User: My target is a bacterial polymerase nucleotidyl transferase domain-containing protein: MKIPQEKLSQLCQHWHIHKLSLFGSVLRDDFTADSDIDLLVEFELGFTPSFFKLHQIQEELSQLFDGRTIDLVTIKSLNHHIRERVLATAEVCYVAER

My starting binder is an antibody Fv, numbered sequentially along each chain: VH: QVQLQESGPGLVKPSETLSLTCTVSGFSDTNYLYHWVRQAPGKGLEWLGVINVLGNAAYNTPFTSRLTISVDTSKNQFSLKLSSVTAADTAVYYCARNDLAGNMHWGQGTLVTVSS VL: EIVLTQSPDFQSVTPKEKVTITCRASQSVSSGLHWYQQKPDQSPKLLIKHATTLVSGIPSRFSGSGSGTDFTLTINSLEAEDAATYYCQQYQLLPNTFGQGTKLEIK

The two are predicted to dock like this:
Amino acid sequence: MKIPQEKLSQLCQHWHIHKLSLFGSVLRDDFTADSDIDLLVEFELGFTPSFFKLHQIQEELSQLFDGRTIDLVTIKSLNHHIRERVLATAEVCYVAER
Amino acid sequence: QVQLQESGPGLVKPSETLSLTCTVSGFSDTNYLYHWVRQAPGKGLEWLGVINVLGNAAYNTPFTSRLTISVDTSKNQFSLKLSSVTAADTAVYYCARNDLAGNMHWGQGTLVTVSS
Amino acid sequence: EIVLTQSPDFQSVTPKEKVTITCRASQSVSSGLHWYQQKPDQSPKLLIKHATTLVSGIPSRFSGSGSGTDFTLTINSLEAEDAATYYCQQYQLLPNTFGQGTKLEIK
């Protein structure tokens, strides 16, 4: 899967995303053309978006991932019991400079 | 292919609550946005509010005290309740789904008349 | 609240001519703008999403342009079936808002 890094960086800067990571089935051998893309997002402090803005971000990311459905998840929304495993296995695709 | 259908009473008395249901064929657990929009006869479109499948909702400012939008995923439905109606609430009411690619799918609309 | 002002309110046009409809937002909505067509007694039909993206199944004579505060819907060669009311909608911010509409008649 090719990700246009310049467009991804522009999107993340616009939405005040600090860090964006792939996790879930996209990192495993059972990933298919029908699978959702799971993305873990961390926003800059004070910039947590509403549910409506999260939907907009998912729409924009979908365009960068060839129209695939994006499941955008914040760290806070992760089940407490799986949070450590997800953080340990996630692969960073964007991090803000600094 | 998604289909949306509005249903509810076509006539509501002033001061009562207008109650409508949108039934979605091909309903999905995907966290789409579901909107209510209305159009008074001969007038333009007016956005009322939005809800997601998790029950998070937001309302247009004039309606925040009178409008409730809810979702029942077990019935593939989302609903609108507008309290204390007047003749100014007479309109065609539409439900619509906003998918994750930015497409909007609209129901056919249902006319609600507020009259004594 | 973001006010969308469409121009013109009404236009009578000859088939095959180029038509432009503008939508001006009271503050920037970036590319978060849709264009709809609505015929009498029908629900709105999405033509253009994200300001410039033609929706699948919509004839290529329709196009959208602009970003920020100034947007244009263009119908390159008007067909008789294009007689309708056209609305812009911003969805960048809550509450979402619609323009007042532009009615096109053929003649």
């Amino acid at each position: 899967m090719k990700i246009p890094q310049e467009k991804l960086s522009q999107l993340c800067q616009h939405w005040h995303i600090h860090k964006l990571s792939l996790f879930g089935s996209v990192l495993r051998d059972d990933f298919t053309a029908d699978s959702d893309i799971d993305l873990l997002v961390e926003f800059e402090l004070g910039f947590t978006p509403s549910f409506f803005k999260l939907h907009q971000i998912q729409e924009e990311l979908s365009q960068l991932f060839d129209g695939r459905t994006i499941d955008l998840v914040t760290i806070k929304s992760l089940n407490h019991h799986i949070r450590e495993r997800v953080l340990a296995t996630a692969e960073v695709c964007y991090v803000a400079e600094r | 292919q998604v289909q949306l259908q509005e249903s509810g009473p076509g006539l509501v008395k002033p001061s009562e609550t207008l109650s409508l249901t949108c039934t979605v064929s091909g309903f999905s657990d995907t966290n789409y946005l579901y909107h209510w929009v209305r159009q008074a006869p001969g007038k333009g479109l007016e956005w009322l509010g939005v809800i997601n499948v998790l029950g998070n909702a937001a309302y247009n400012t004039p309606f925040t005290s009178r409008l409730t939008i809810s979702v029942d995923t077990s019935k593939n439905q989302f609903s609108l309740k507008l309290s204390s109606v007047t003749a100014a609430d007479t309109a065609v009411y539409y439900c619509a789904r906003n998918d994750l690619a930015g497409n909007m799918h609209w129901g056919q609309g249902t006319l609600v008349t507020v009259s004594s | 609240e973001i006010v969308l002002t469409q121009s013109p309110d009404f236009q009578s046009v000859t088939p095959k001519e180029k038509v432009t409809i503008t939508c001006r937002a009271s503050q920037s909505v970036s590319s978060g703008l849709h264009w709809y067509q609505q015929k009498p007694d029908q629900s709105p039909k999405l033509l253009i999403k994200h300001a410039t993206t033609l929706v699948s199944g919509i004839p290529s004579r329709f196009s959208g342009s602009g970003s920020g505060t100034d947007f244009t819907l263009t119908i390159n060669s008007l067909e008789a079936e294009d007689a309708a009311t056209y609305y812009c909608q911003q969805y960048q911010l809550l509450p979402n808002t619609f323009g007042q509409g532009t009615k096109l008649e053929i003649k």

Where does it sit?

Advisor: On a helical stretch of the target, with the aromatic F51 and F52 followed by polar residues such as H55, Q56, Q58 and E59. Every structure, gain and loss described here is a computed estimate, not a measurement. Each candidate is compared with the template, the best design so far.

User: What happens with heavy N98->R, heavy D99->H and light H50->S?

Advisor: Heavy N98 rests against target H55 and hydrogen-bonds to E59, heavy D99 grazes both, and light H50 hydrogen-bonds to target Q63. The candidate is far inferior by the score. No reliable pose emerges, so the cause is unclear.

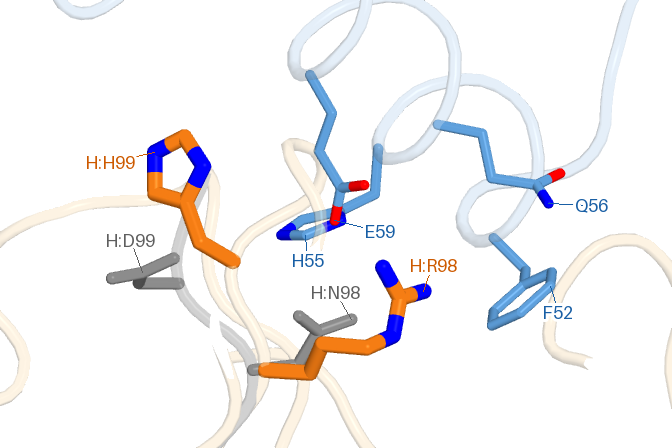
Heavy N98->R and D99->H overlaid on the template's pose near target H55 and E59, with old side chains gray, new ones orange and target residues blue. These views use one predicted model apiece and draw its polar contacts as dashes; the discussion ignores those that don't recur across predictions.

User: And heavy D99->L alone?

Advisor: The aspartate only brushes target H55 and E59, yet replacing it is predicted to impair binding severely, leaving no dependable pose. Such faint contacts don't explain this; perhaps the aspartate supports the shape of CDR-H3.

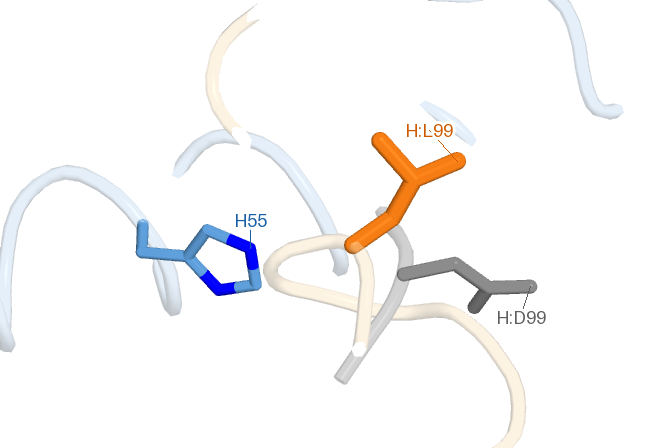
Heavy D99->L overlaid on the template's pose beside target H55.

User: What about heavy L100->V with light G32->R and L93->D?

Advisor: Heavy L100 lies against target H55 and Q58, light G32 has no lasting contact, and light L93 skims target K53. This set is expected to help and becomes the template. The valine touches only lightly, but light R32 meets target Q56 and forms a salt bridge with E60, while light D93 forms one with target K53. Complementary charges plausibly contribute, though the substitutions arrive together.

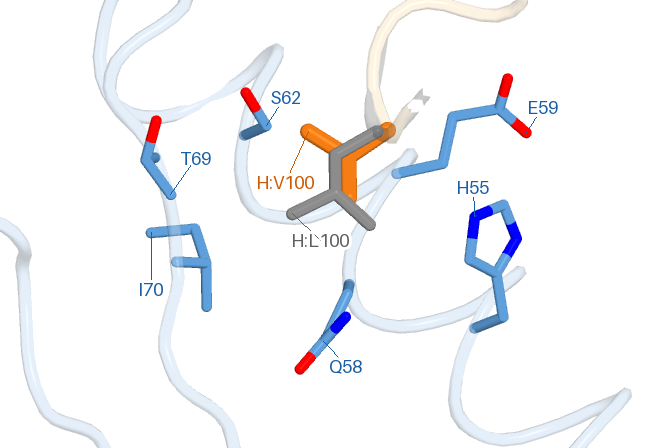
Heavy L100->V among target H55, Q58, E59 and S62.

User: How does heavy Y32->D fare?

Advisor: The tyrosine just reaches target H55. The substitution is expected to hurt, and the template stays. Aspartate finds no stable partner, and although light H50 now leans on target Q63, the ring may have been supporting CDR-H1.

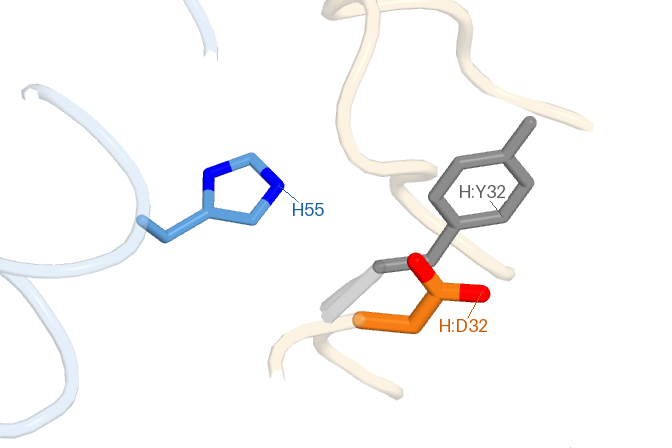
Heavy Y32->D near target H55.

User: And light R32->S?

Advisor: The arginine lies along target Q56 and pairs with E60. Serine is inferior by the score. It hydrogen-bonds to target Q56, but the salt bridge disappears, as do the backbone bonds from light Y91 and Q92 to Q56. Arginine's reach and charge probably both matter, and it stays.

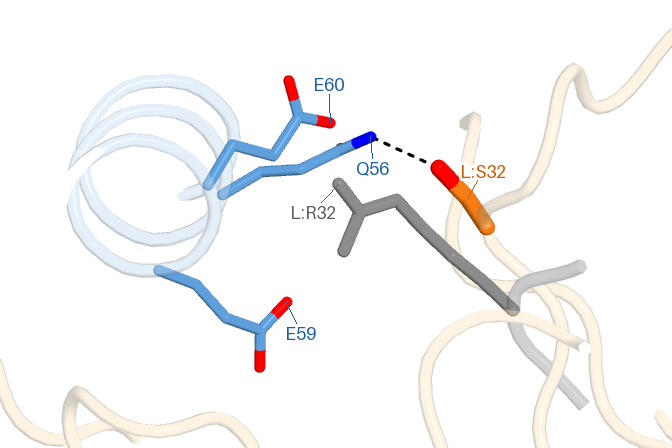
Light R32->S with target Q56, E59 and E60.

User: What does light Y91->T do?

Advisor: The tyrosine hydrogen-bonds to target Q56 through its backbone. Threonine is predicted to improve binding and joins the template. The same bond persists, so this contact doesn't explain the gain.

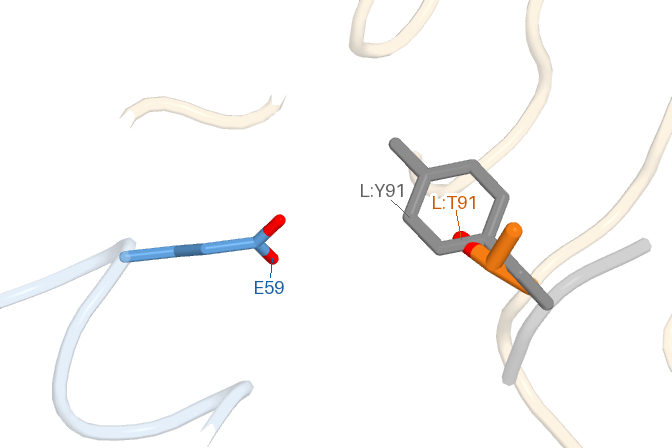
Light Y91->T near target E59.

User: Suppose heavy L33->Y and V100->L come with light R32->F?

Advisor: Heavy L33 nestles among target F51, F52 and H55. In this template heavy V100 contacts target Q58 and T69, and light R32 touches target Q56 and pairs with E59 and E60. The combination is expected to hurt badly. Heavy Y33 bonds to the backbone of target F51 but loses F52, heavy L100 adds a backbone bond to target E59, and light F32 touches target Q56 and E60 without salt bridges. Lost packing or lost charge pairing could be responsible.

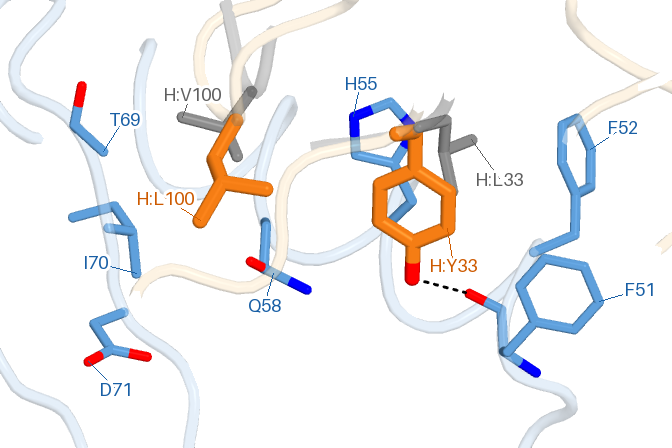
Heavy V100->L and L33->Y with target F51, F52, H55, Q58 and T69.

User: What about heavy L33->H by itself?

Advisor: Here only the leucine against target F51, F52 and H55 changes. By the score the candidate is far inferior, and it cannot be placed reliably. A polar ring probably suits that aromatic patch less than a nonpolar, aliphatic chain.

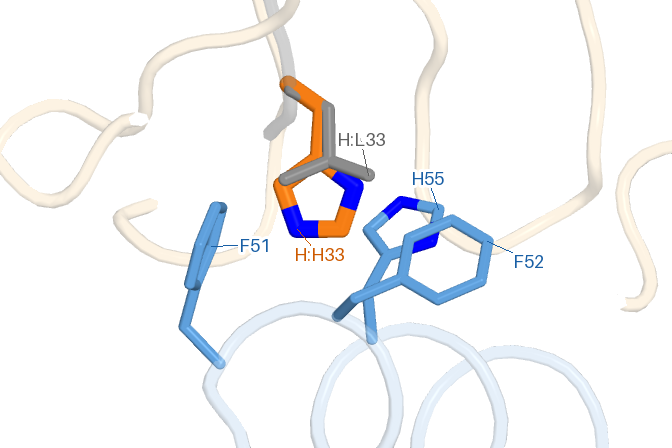
Heavy L33->H overlaid on the template's pose by target F51, F52 and H55.

User: And heavy L33->H together with heavy A58->L and G102->A?

Advisor: Besides the leucine's aromatic contacts, heavy A58 touches target F51 and heavy G102 grazes target E59. These substitutions are predicted to impair binding greatly. Heavy L58 and A102 keep those contacts, but the histidine misses target F52 and CDR-H3 loses contacts with target H55, Q58 and T69. Given its result alone, histidine is the likeliest cause.

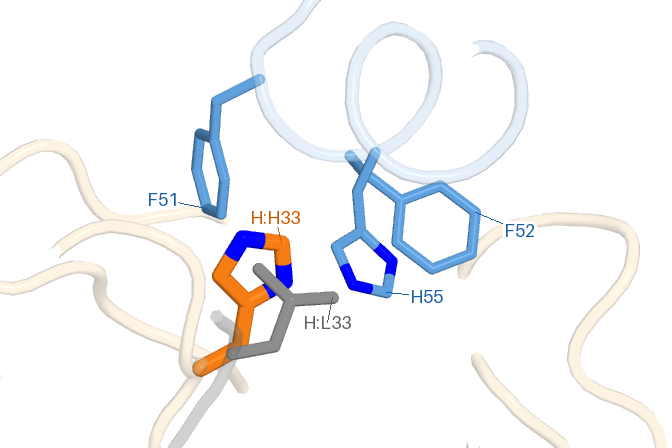
Heavy L33->H against target F51, F52 and H55.

User: How about heavy N31->L, Y32->R and L33->K?

Advisor: Heavy N31 hydrogen-bonds to target Q58 and the backbone of L72, heavy Y32 brushes target H55 and T69, and heavy L33 occupies the aromatic patch. The set is expected to hurt severely, with no trustworthy pose. Placing a charge against the phenylalanines and removing the asparagine's bonds may both contribute.

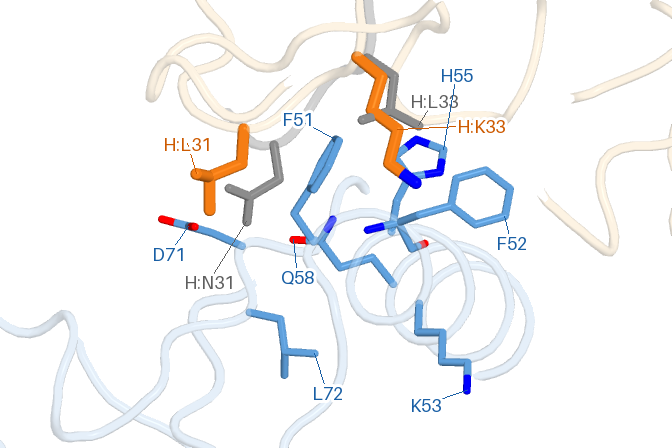
Heavy N31->L and L33->K overlaid on the template's pose near target F51, F52, Q58 and L72.

User: What of heavy L33->Y, N56->Y and A101->T?

Advisor: Heavy L33 and N56 both lean on target F51, while heavy A101 skims target S62. This candidate is far inferior by the score, and its placement is uncertain. Larger rings might crowd F51. The template remains unchanged.

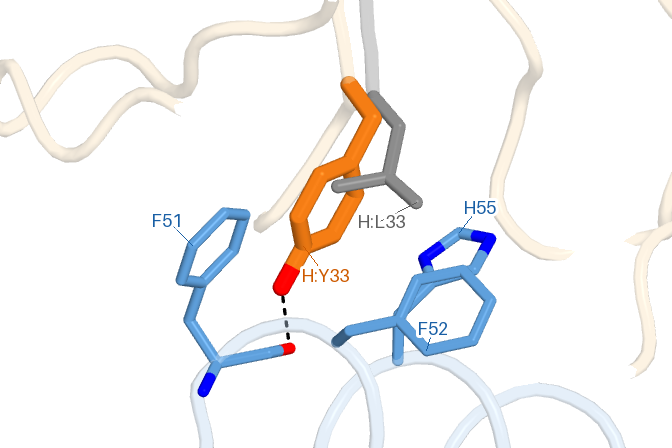
Heavy L33->Y with target F51, F52 and H55.

User: And heavy N98->D with light T91->D and L94->P?

Advisor: Heavy N98 now only grazes target H55, light T91 makes its backbone bond to target Q56, and light L94 rests on target F52. The combination is predicted to impair binding. The Q56 and F52 contacts survive and heavy D98 bonds to target H55, but both aspartates sit near target E59, and light R32 loses its bridge to target E60. Repulsion between like charges is a reasonable explanation.

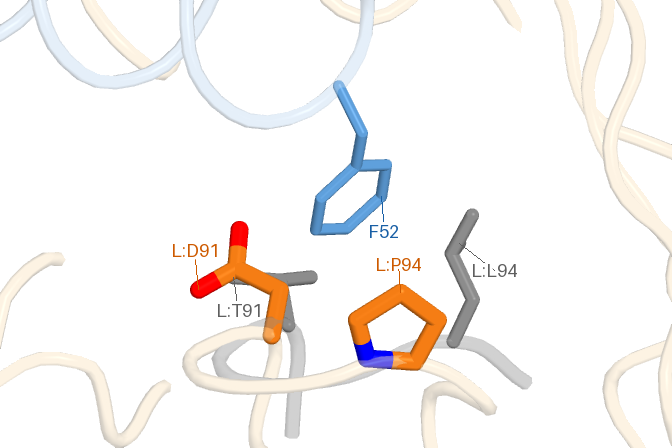
Light T91->D and L94->P near target F52.

User: What happens with heavy A57->Y, heavy V100->P and light N96->V?

Advisor: Heavy A57 lightly touches target F51, heavy V100 contacts target Q58 and T69, and light N96 meets target F52. The candidate is superior by the score and becomes the template. Those contacts persist, and the proline's backbone hydrogen-bonds to that of target E59, although heavy A58 leaves target F51 and heavy D29 approaches the like-charged target D71. Proline may steady the loop and valine may suit the phenylalanine, but neither effect is isolated.

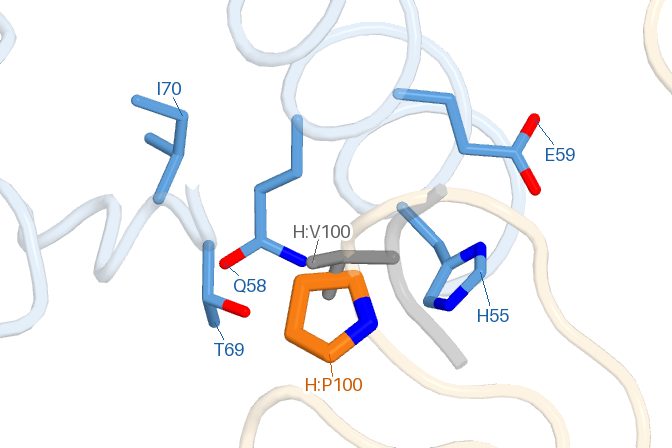
Heavy V100->P among target Q58, E59 and T69.

User: How do heavy N31->D, V50->T and A101->V fare?

Advisor: Heavy N31 bonds to target Q58 and the backbone of I70, heavy V50 lies against target F51, and heavy A101 skims target E59, S62 and G67. Together they are expected to hurt. The aspartate makes backbone bonds to target H55 and Q58 but loses I70, threonine still meets F51, and valine remains peripheral. The missing bond or a hydroxyl beside F51 could account for it.

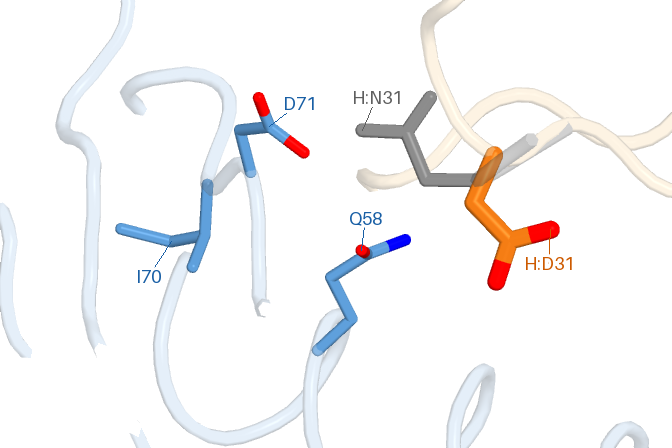
Heavy N31->D with target Q58, I70 and D71.

User: And heavy Y57->F, heavy G102->I and light T91->V?

Advisor: Heavy Y57 and G102 brush target F51 and E59 respectively, and light T91's backbone bonds to target Q56. By the score, this is inferior. The F51 and Q56 contacts remain, but isoleucine has no steady partner, heavy P100 leaves target T69, and light H50 no longer rests on target E59. Added bulk may displace CDR-H3.

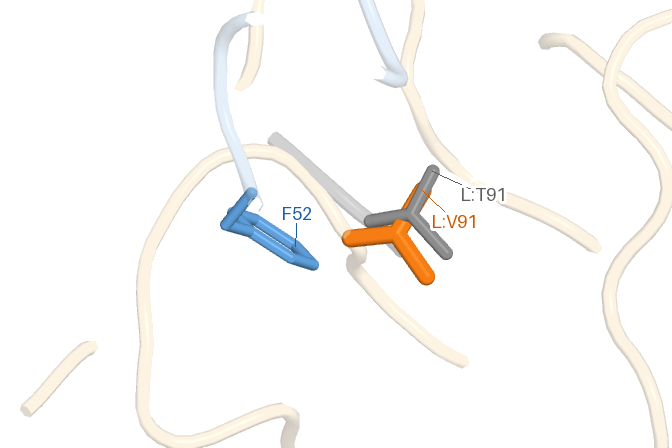
Light T91->V near target F52.

User: Which design is best overall?

Advisor: The one carrying heavy A57->Y and L100->P with light G32->R, Y91->T, L93->D and N96->V. It is far superior to the start by the score, with a confidently modelled interface: VH: QVQLQESGPGLVKPSETLSLTCTVSGFSDTNYLYHWVRQAPGKGLEWLGVINVLGNYAYNTPFTSRLTISVDTSKNQFSLKLSSVTAADTAVYYCARNDPAGNMHWGQGTLVTVSS VL: EIVLTQSPDFQSVTPKEKVTITCRASQSVSSRLHWYQQKPDQSPKLLIKHATTLVSGIPSRFSGSGSGTDFTLTINSLEAEDAATYYCQQTQDLPVTFGQGTKLEIK

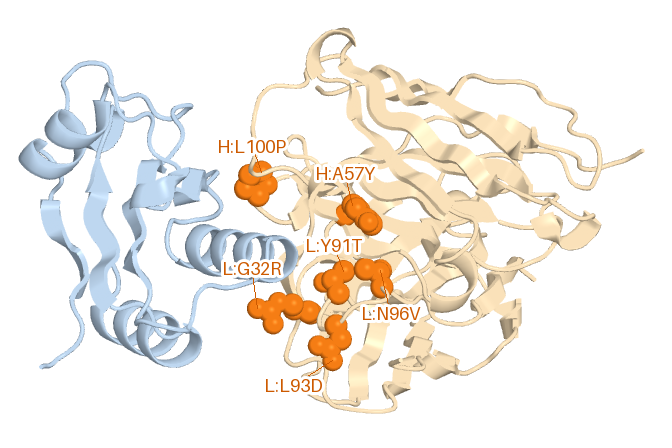
The whole final complex, target pale blue and binder pale orange, with side chains that differ from the start as orange spheres.

User: So what does this target want from a binder?

Advisor: The predictions favor aliphatic side chains around target F51 and F52, especially leucine at heavy 33, accompanied by heavy V50 and light L94 and V96. They favor arginine at light 32, facing target E60, and threonine over tyrosine at light 91, whose backbone joins that of light Q92 in holding target Q56. Heavy N31 and P100 cover target Q58, and heavy Y32 and D99 appear worth keeping despite modest contacts. The predictions disfavor rings or charge at heavy 33 and, less certainly because those substitutions come in groups, extra acidic residues near target E59 or bulk at heavy 102.